The target was a DUF2442 domain-containing protein from Brachyspira.

Target sequence: MTFHKIKNVKALDNLILEIIFENEEIKYYDIKKLISEHKEFEILNDKTLFNLVKVDVGGYGISWNDDLDISCNTLYYSPS

Starting nanobody, numbered sequentially along the chain: DVQLVESGGGLVQAGGSLRLSCAASGFTISGRYVYWGRQAPGKGREWVSDISASGSSTYYASSVKGRFTISRDNAKNTLYLQMNNLKPEDTALYYCVKGGGYSPDDTHHVWGQGTQVTVSS

The predicted pose of the binder on its target:
Amino acid sequence: MTFHKIKNVKALDNLILEIIFENEEIKYYDIKKLISEHKEFEILNDKTLFNLVKVDVGGYGISWNDDLDISCNTLYYSPS
Amino acid sequence: DVQLVESGGGLVQAGGSLRLSCAASGFTISGRYVYWGRQAPGKGREWVSDISASGSSTYYASSVKGRFTISRDNAKNTLYLQMNNLKPEDTALYYCVKGGGYSPDDTHHVWGQGTQVTVSS
């Protein structure tokens, strides 16, 4: 299994994330779709929290806080 | 010192179920991305499922969604994969993987040896 590590994440309007992977691939991830499948992410409708997204050290995932995180491979293999 | 030991594989008929375990030592699975992967004969390694470092969310490859369930027991430091409605194409060496965590000193991944799952038609 290859780890598709994350180089950068940017919070965009309309709850969209721009994800740049270490291989320079760019994917856009719609958090509204994530909320539909994973209700624990509903608090990201608060734009202040949504905008706090950061890449975890080592690029293995992204997180907003200690309770909300997504692995790099989940982001890579999920439908955009 | 970091070690992952998988168990629970075996031979099962199509439609059957198996529960895999991955016992971790030398690190705690809480606060780290942990994964199940598999490698079928003659094929590359495939991501199957992971649980987020917080433990809050579980994710699955489309080929196994609805049939497989990942879970973890932090007290036993063990990751599980419940596999239901197994199909011959699920035949593979199943292994767990420790990814990195939140900490700068936790940037390396480690592989288990794997446990063989064989699904007969």

No experiment stands behind the structures or binding outcomes described here; all are computed predictions.

Following Y59→R, the binder was predicted to hold the target far less tightly than the starting design, which remained the incumbent, the best design so far. Y59, in CDR2, had rested against target H38 and T74, whereas the arginine variant could not be placed reliably on the target. A flexible, charged side chain was probably a poor substitute for an aromatic ring on this helical surface.

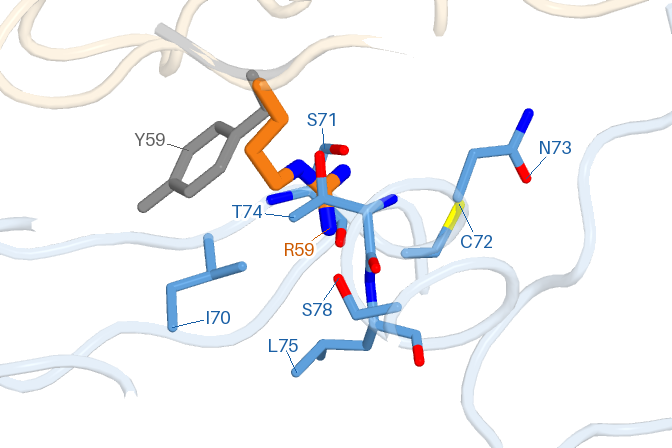
Y59→R laid onto the earlier design's pose near target I70 to L75 and S78, with the old side chain gray, the new one orange and target residues blue. Throughout, dashed lines are the polar contacts of just the one model drawn; the discussion ignores those that don't recur across predictions.

The S52→H variant, modelled with the target, was seemingly a weaker binder than the incumbent. In CDR2, S52 had lain against target D69 and hydrogen-bonded to it. No dependable complex emerged with histidine, but a reasonable inference was that its ring needed more room than this close polar contact allowed.

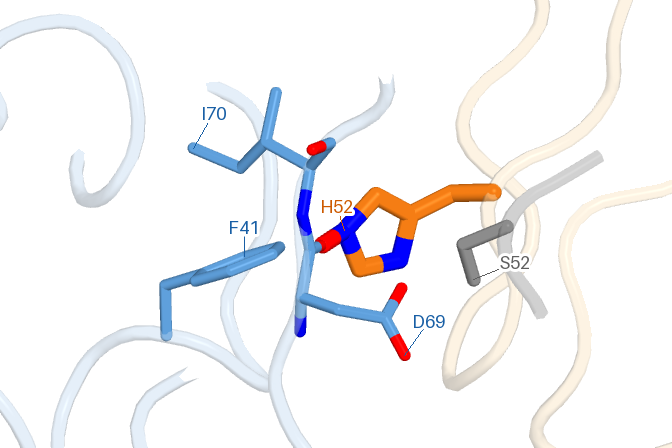
S52→H beside target F41, D69 and I70.

G100→L was worth a look because it left predicted binding about where it was. The CDR3 glycine had only grazed target Y60, and leucine packed against that ring. However, binder Y33 lost its packing on the same tyrosine, and binder T107 and H109 each lost a hydrogen bond to it. The gain may have been cancelled by these losses, and the replacement was not kept.

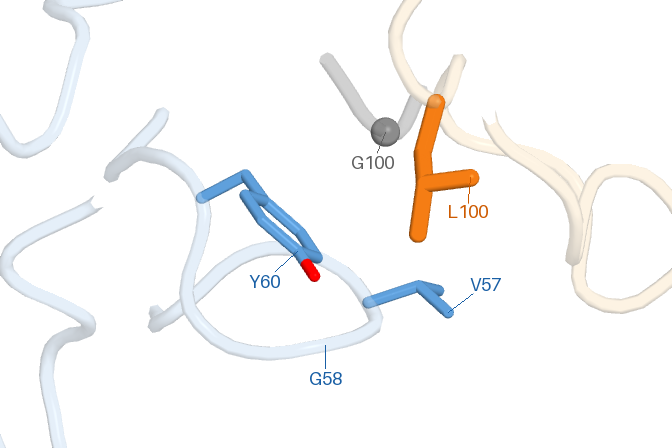
G100→L with target V57, G58 and Y60.

G100→K gave what was likely a poorer binder than the incumbent, according to the prediction. The model was too uncertain to show what replaced glycine's slight contact with target Y60. Since leucine had been tolerated, bulk alone seemed an unlikely cause; the cost may have come from placing a charge near target V57 and Y60.

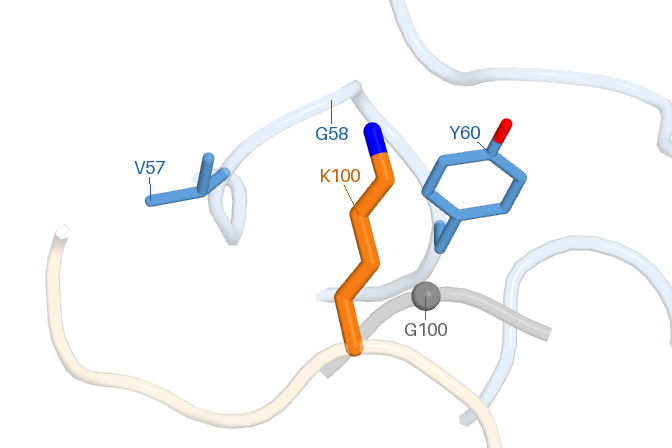
G100→K with target V57, G58 and Y60.

Under D50→N, the computed affinity fell far below the incumbent's. D50, in CDR2, had hydrogen-bonded to target S71 and T74, and the variant had no trustworthy binding geometry. Asparagine is close to aspartate in size, but it removes the charge and exchanges an acceptor oxygen for a donor group. The target's hydroxyls therefore appeared to favor a carboxylate.

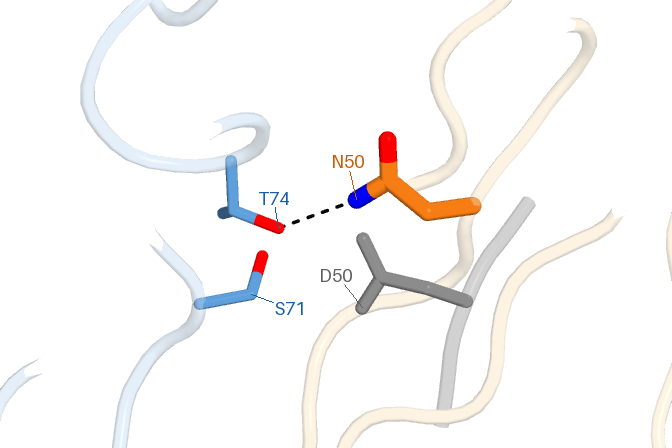
D50→N facing target S71 and T74.

Versus the incumbent, the S54→D variant was predicted to be the weaker binder. S54 of CDR2 had nestled against target D67, hydrogen-bonding to that residue's backbone and to target D69. The new contacts could not be established, although repulsion was a plausible explanation, since the replacement brought a negative charge to an already acidic patch.

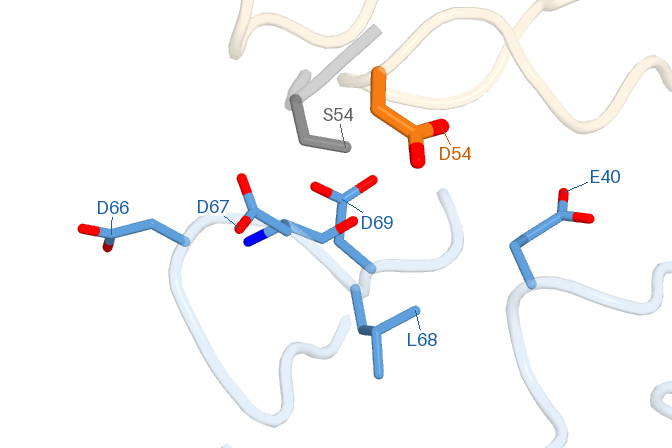
S54→D among target E40, D66, D67, L68 and D69.

Following D50→S, the binder was expected to bind much less tightly than the incumbent, and no convincing bound arrangement was found. Serine can form hydrogen bonds, but it is neutral and shorter than aspartate. It probably could not reproduce the link to target S71 and T74, which suggested that polarity alone was insufficient here.

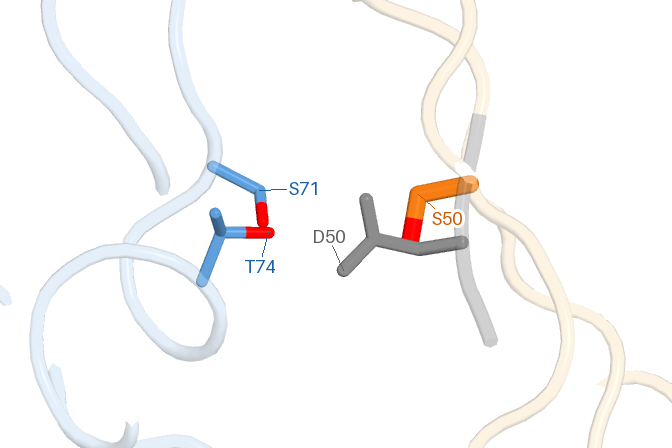
D50→S facing target S71 and T74.

Modelled in complex with the target, the Y35→S variant seemed about as good as the incumbent and was not carried forward. Y35, in CDR1, had packed against target M1, F3 and S71, while serine only brushed M1. The binder shifted: its S52 left target D69 to hydrogen-bond with target E40, and its S54 lost the bond to the backbone of target D67. New contacts may have compensated, as binder Y33 bonded to the backbone of target Y60 and binder A53 met target D67.

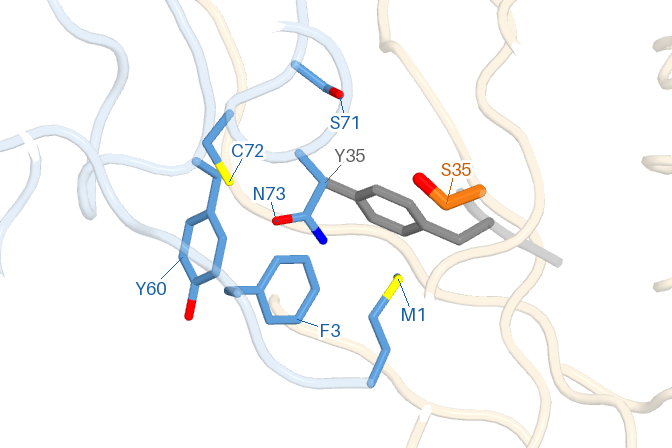
Y35→S with target M1, F3, Y60 and S71 to N73.

T107→Y merited attention because it impaired predicted binding relative to the incumbent. T107, in CDR3, had sat against target G58 while its backbone hydrogen-bonded to target Y60. The variant's placement was uncertain, but packing against a glycine means approaching the target's main chain closely, and a large ring may have been unable to do so in the same way.

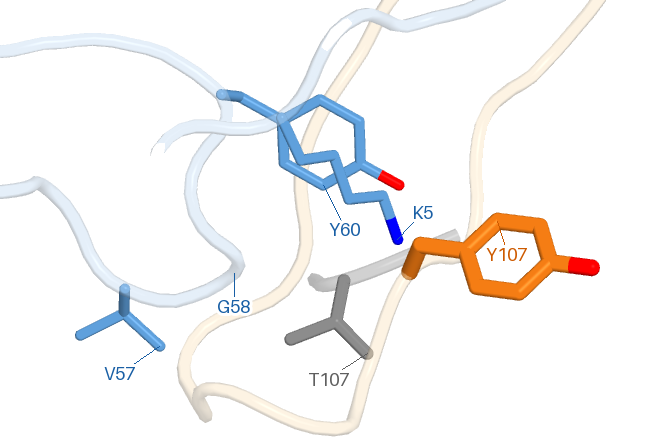
T107→Y near target K5, V57, G58 and Y60.

Y102→K yielded a predicted better binder, which became the incumbent. The CDR3 tyrosine had packed against target D56 and hydrogen-bonded to target D69. Lysine kept the D56 contact, lay along D69 and formed a salt bridge with it, and also hydrogen-bonded to target S63. Charge complementarity was the likely benefit. The contrast with G100→K suggested that a positive charge helped only where it could reach a suitable partner.

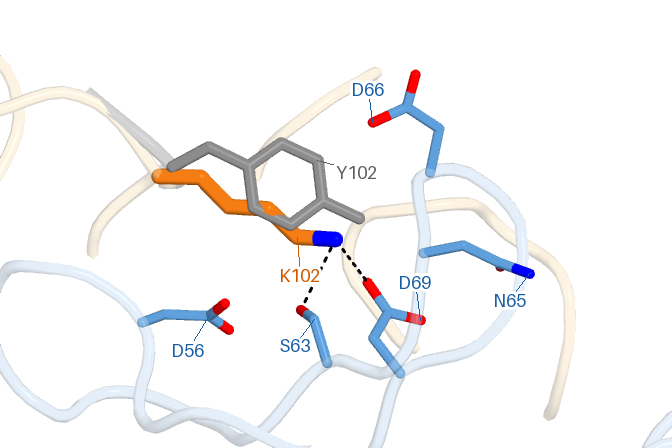
Y102→K among target D56, S63, N65, D66 and D69.

Under D50→L, the predicted affinity dropped steeply from that of the new incumbent, and the complex could not be modelled with confidence. Leucine branches much as aspartate does, but its side chain cannot hydrogen-bond. It presumably left the hydroxyls of target S71 and T74 without their partner.

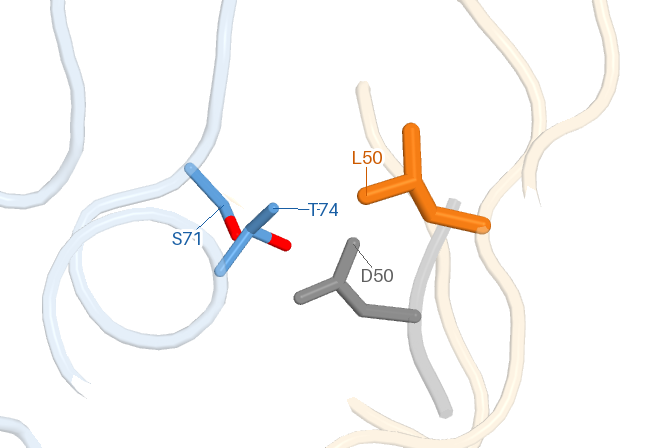
D50→L facing target S71 and T74.

Versus the incumbent, the Y59→F variant was computed to be the stronger binder, and F59 was carried forward with K102. Tyrosine had by now been contacting target L34, H38, I70 and T74; phenylalanine met L34, H38, F41 and T74. This largely nonpolar patch probably suited a ring with no hydroxyl to bury. Elsewhere, binder S57 gained a hydrogen bond to target E40, while binder S52 lost its bond to target D69, and binder Y35 and W47 lost packing on target S71 and M1, respectively.

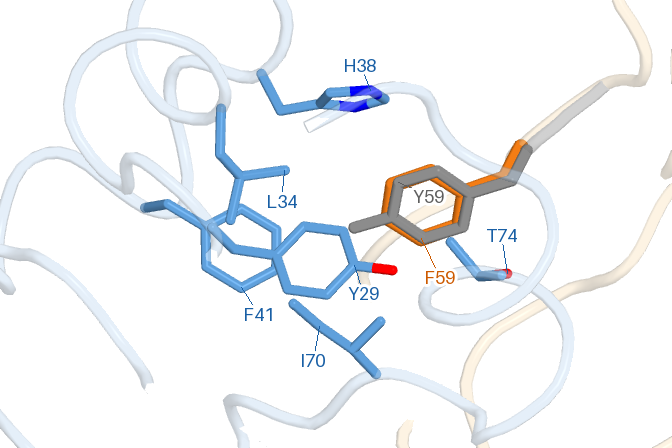
Y59→F among target Y29, L34, H38, F41, I70 and T74.

Following D50→H, the modelled binding was far weaker than the incumbent's. Histidine touched target S71, but aspartate's hydrogen bonds to target S71 and T74 were gone. Added packing, of binder Y35 on target S71 and of binder W47 and V97 on target M1, apparently could not make up for them. As with asparagine, serine and leucine, the result pointed to a need for the carboxylate.

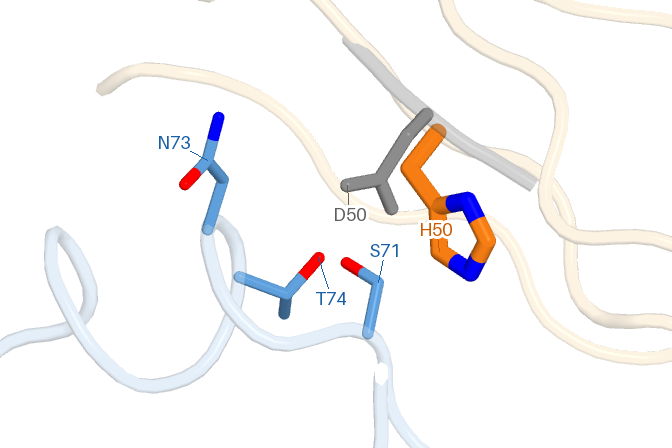
D50→H with target S71, N73 and T74.

The V34→M variant, modelled in complex with the target, was seemingly a stronger binder and took over as the incumbent. Neither residue at this CDR1 position made a persistent target contact. Its neighbor Y35, however, gained packing on target S71 and N73, and binder R45 formed a main-chain hydrogen bond with the backbone of target M1, while binder W47 lost contact with target N73. Any benefit was presumably indirect, perhaps through altered packing inside the nanobody.

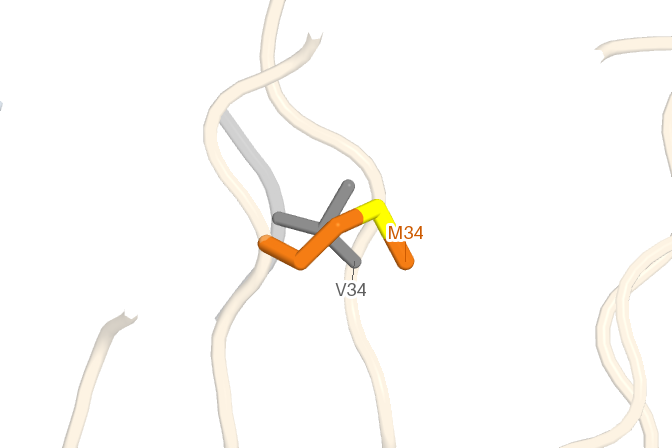
V34→M, with no target residue close enough to be drawn.

H109→W was instructive because it weakened predicted binding compared with the incumbent. H109, in CDR3, had packed against target F3 and Y60 and hydrogen-bonded to Y60 through both backbone and side chain. Tryptophan retained only the F3 contact. Binder T107 also came away from target V57 and G58, and binder W111 from target F3, suggesting that the larger ring displaced this stretch of the binder.

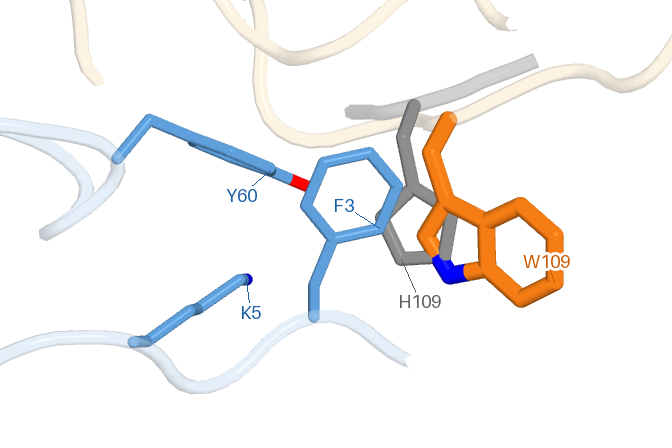
H109→W beside target F3, K5 and Y60.

S52→Y produced what was expected to be a much poorer binder than the incumbent. In the incumbent, serine both touched target D69 and hydrogen-bonded to it; tyrosine kept the packing without the bond. Binder Y35 also lost target S71 and N73, and binder R45 lost its backbone bond to target M1. Together with the histidine variant, this implied that the site favored a small hydrogen-bonding residue.

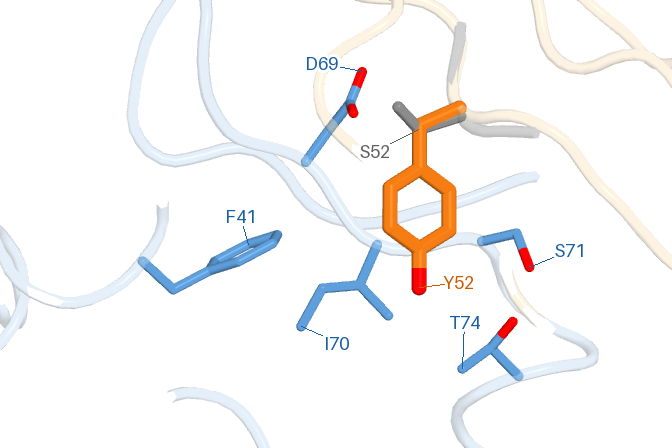
S52→Y near target F41, D69, I70, S71 and T74.

Under G101→P, the computed affinity moved sharply downward from the incumbent's. The CDR3 glycine had only skimmed target D56 and V57, and proline still skimmed V57, so direct contacts explained little. Farther along the loop, T107 lost its packing on target V57 and G58, and H109 its backbone bond to target Y60, although binder W47 regained target N73. Proline's restricted backbone may have prevented a loop shape that glycine allowed.

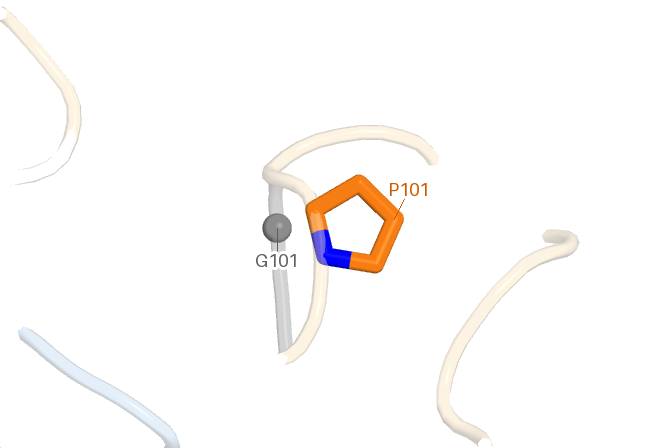
G101→P, with no target residue near enough to be drawn.

Versus the incumbent, the F59→L variant was predicted to be by far the weaker binder. Phenylalanine had spanned target L34, H38, F41, I70 and T74, of which leucine reached only T74. Binder S56 gained contacts with target F41 and the backbone of target D69, but binder Y35 lost target S71 and N73, and binder R45 its backbone bond to target M1. Hydrophobicity alone seemed insufficient without the breadth of an aromatic ring.

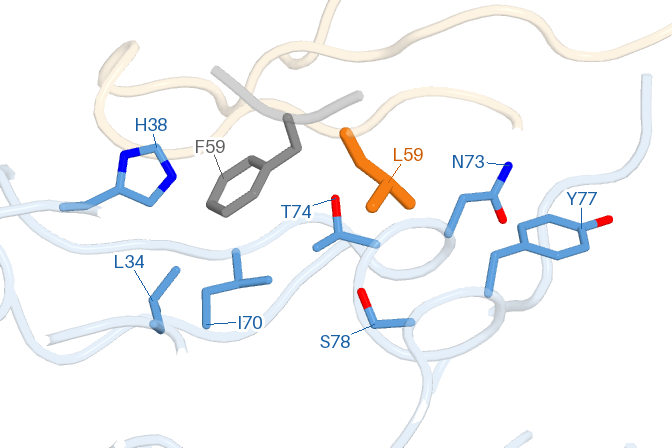
F59→L among target L34, H38, I70, N73, T74, Y77 and S78.

Following T107→W, the binder was predicted to bind less tightly than the incumbent. Tryptophan preserved the backbone hydrogen bond to target Y60 but gave up threonine's packing on target V57 and G58. Binder H109 lost its packing and backbone bond with target Y60, and binder R45 its backbone bond with target M1. As with tyrosine, a bulky aromatic side chain appeared to fit this position poorly.

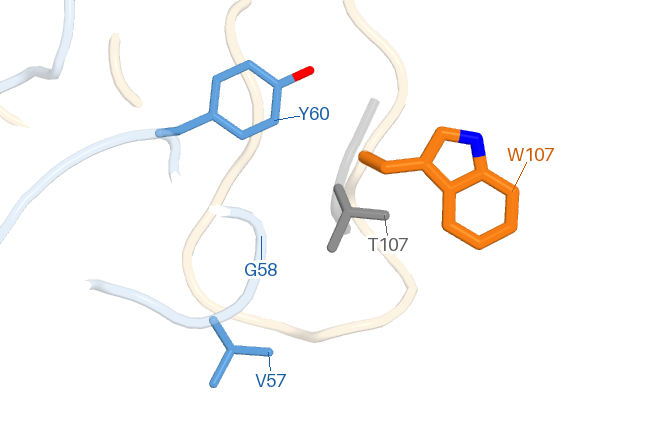
T107→W near target V57, G58 and Y60.

The best design overall carried V34→M + Y59→F + Y102→K. It was predicted to bind far better than the starting nanobody, and its interface was modelled with confidence.

Final sequence: DVQLVESGGGLVQAGGSLRLSCAASGFTISGRYMYWGRQAPGKGREWVSDISASGSSTFYASSVKGRFTISRDNAKNTLYLQMNNLKPEDTALYYCVKGGGKSPDDTHHVWGQGTQVTVSS

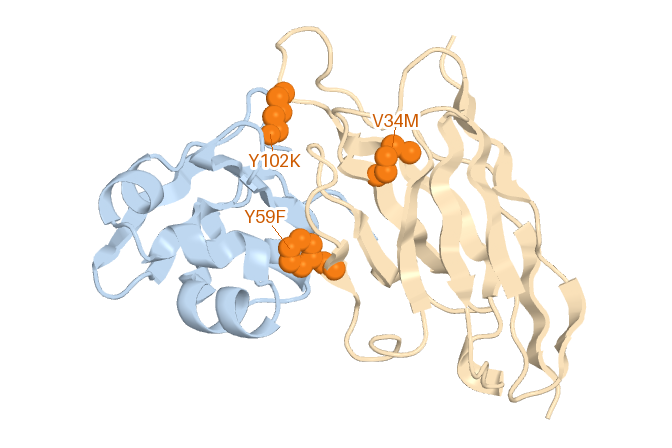
The whole final complex, with the target pale blue, the binder pale orange and the side chains of binder M34, F59 and K102 as orange spheres.

The predictions favored a binder that matched the target's polar residues closely. Binder position 50 needed aspartate opposite target S71 and T74, and every alternative tried was heavily penalized. Around target D67 and D69, small hydroxyl-bearing serines were preferred at binder positions 52 and 54, with lysine at 102 supplying a complementary charge. Rings at 52 and a negative charge at 54 were best avoided.

Against target L34, H38, F41, I70 and T74, the models favored an aromatic ring at binder position 59, with phenylalanine ahead of tyrosine and neither leucine nor arginine an adequate substitute. Along target V57, G58 and Y60, they favored a CDR3 that kept flexible G101, compact T107 and hydrogen-bonding H109; proline at 101, larger rings at 107 or 109, and lysine at 100 were all disfavored. Methionine was preferred to valine at binder position 34, apparently as indirect support, while leucine at 100 and serine at 35 were tolerated without gain. Binder Y33 lay across target Y60, G61 and D69 to S71, and binder R45, W47, V97 and W111 gathered around target M1, but these positions were never varied, so their side-chain preferences remained untested.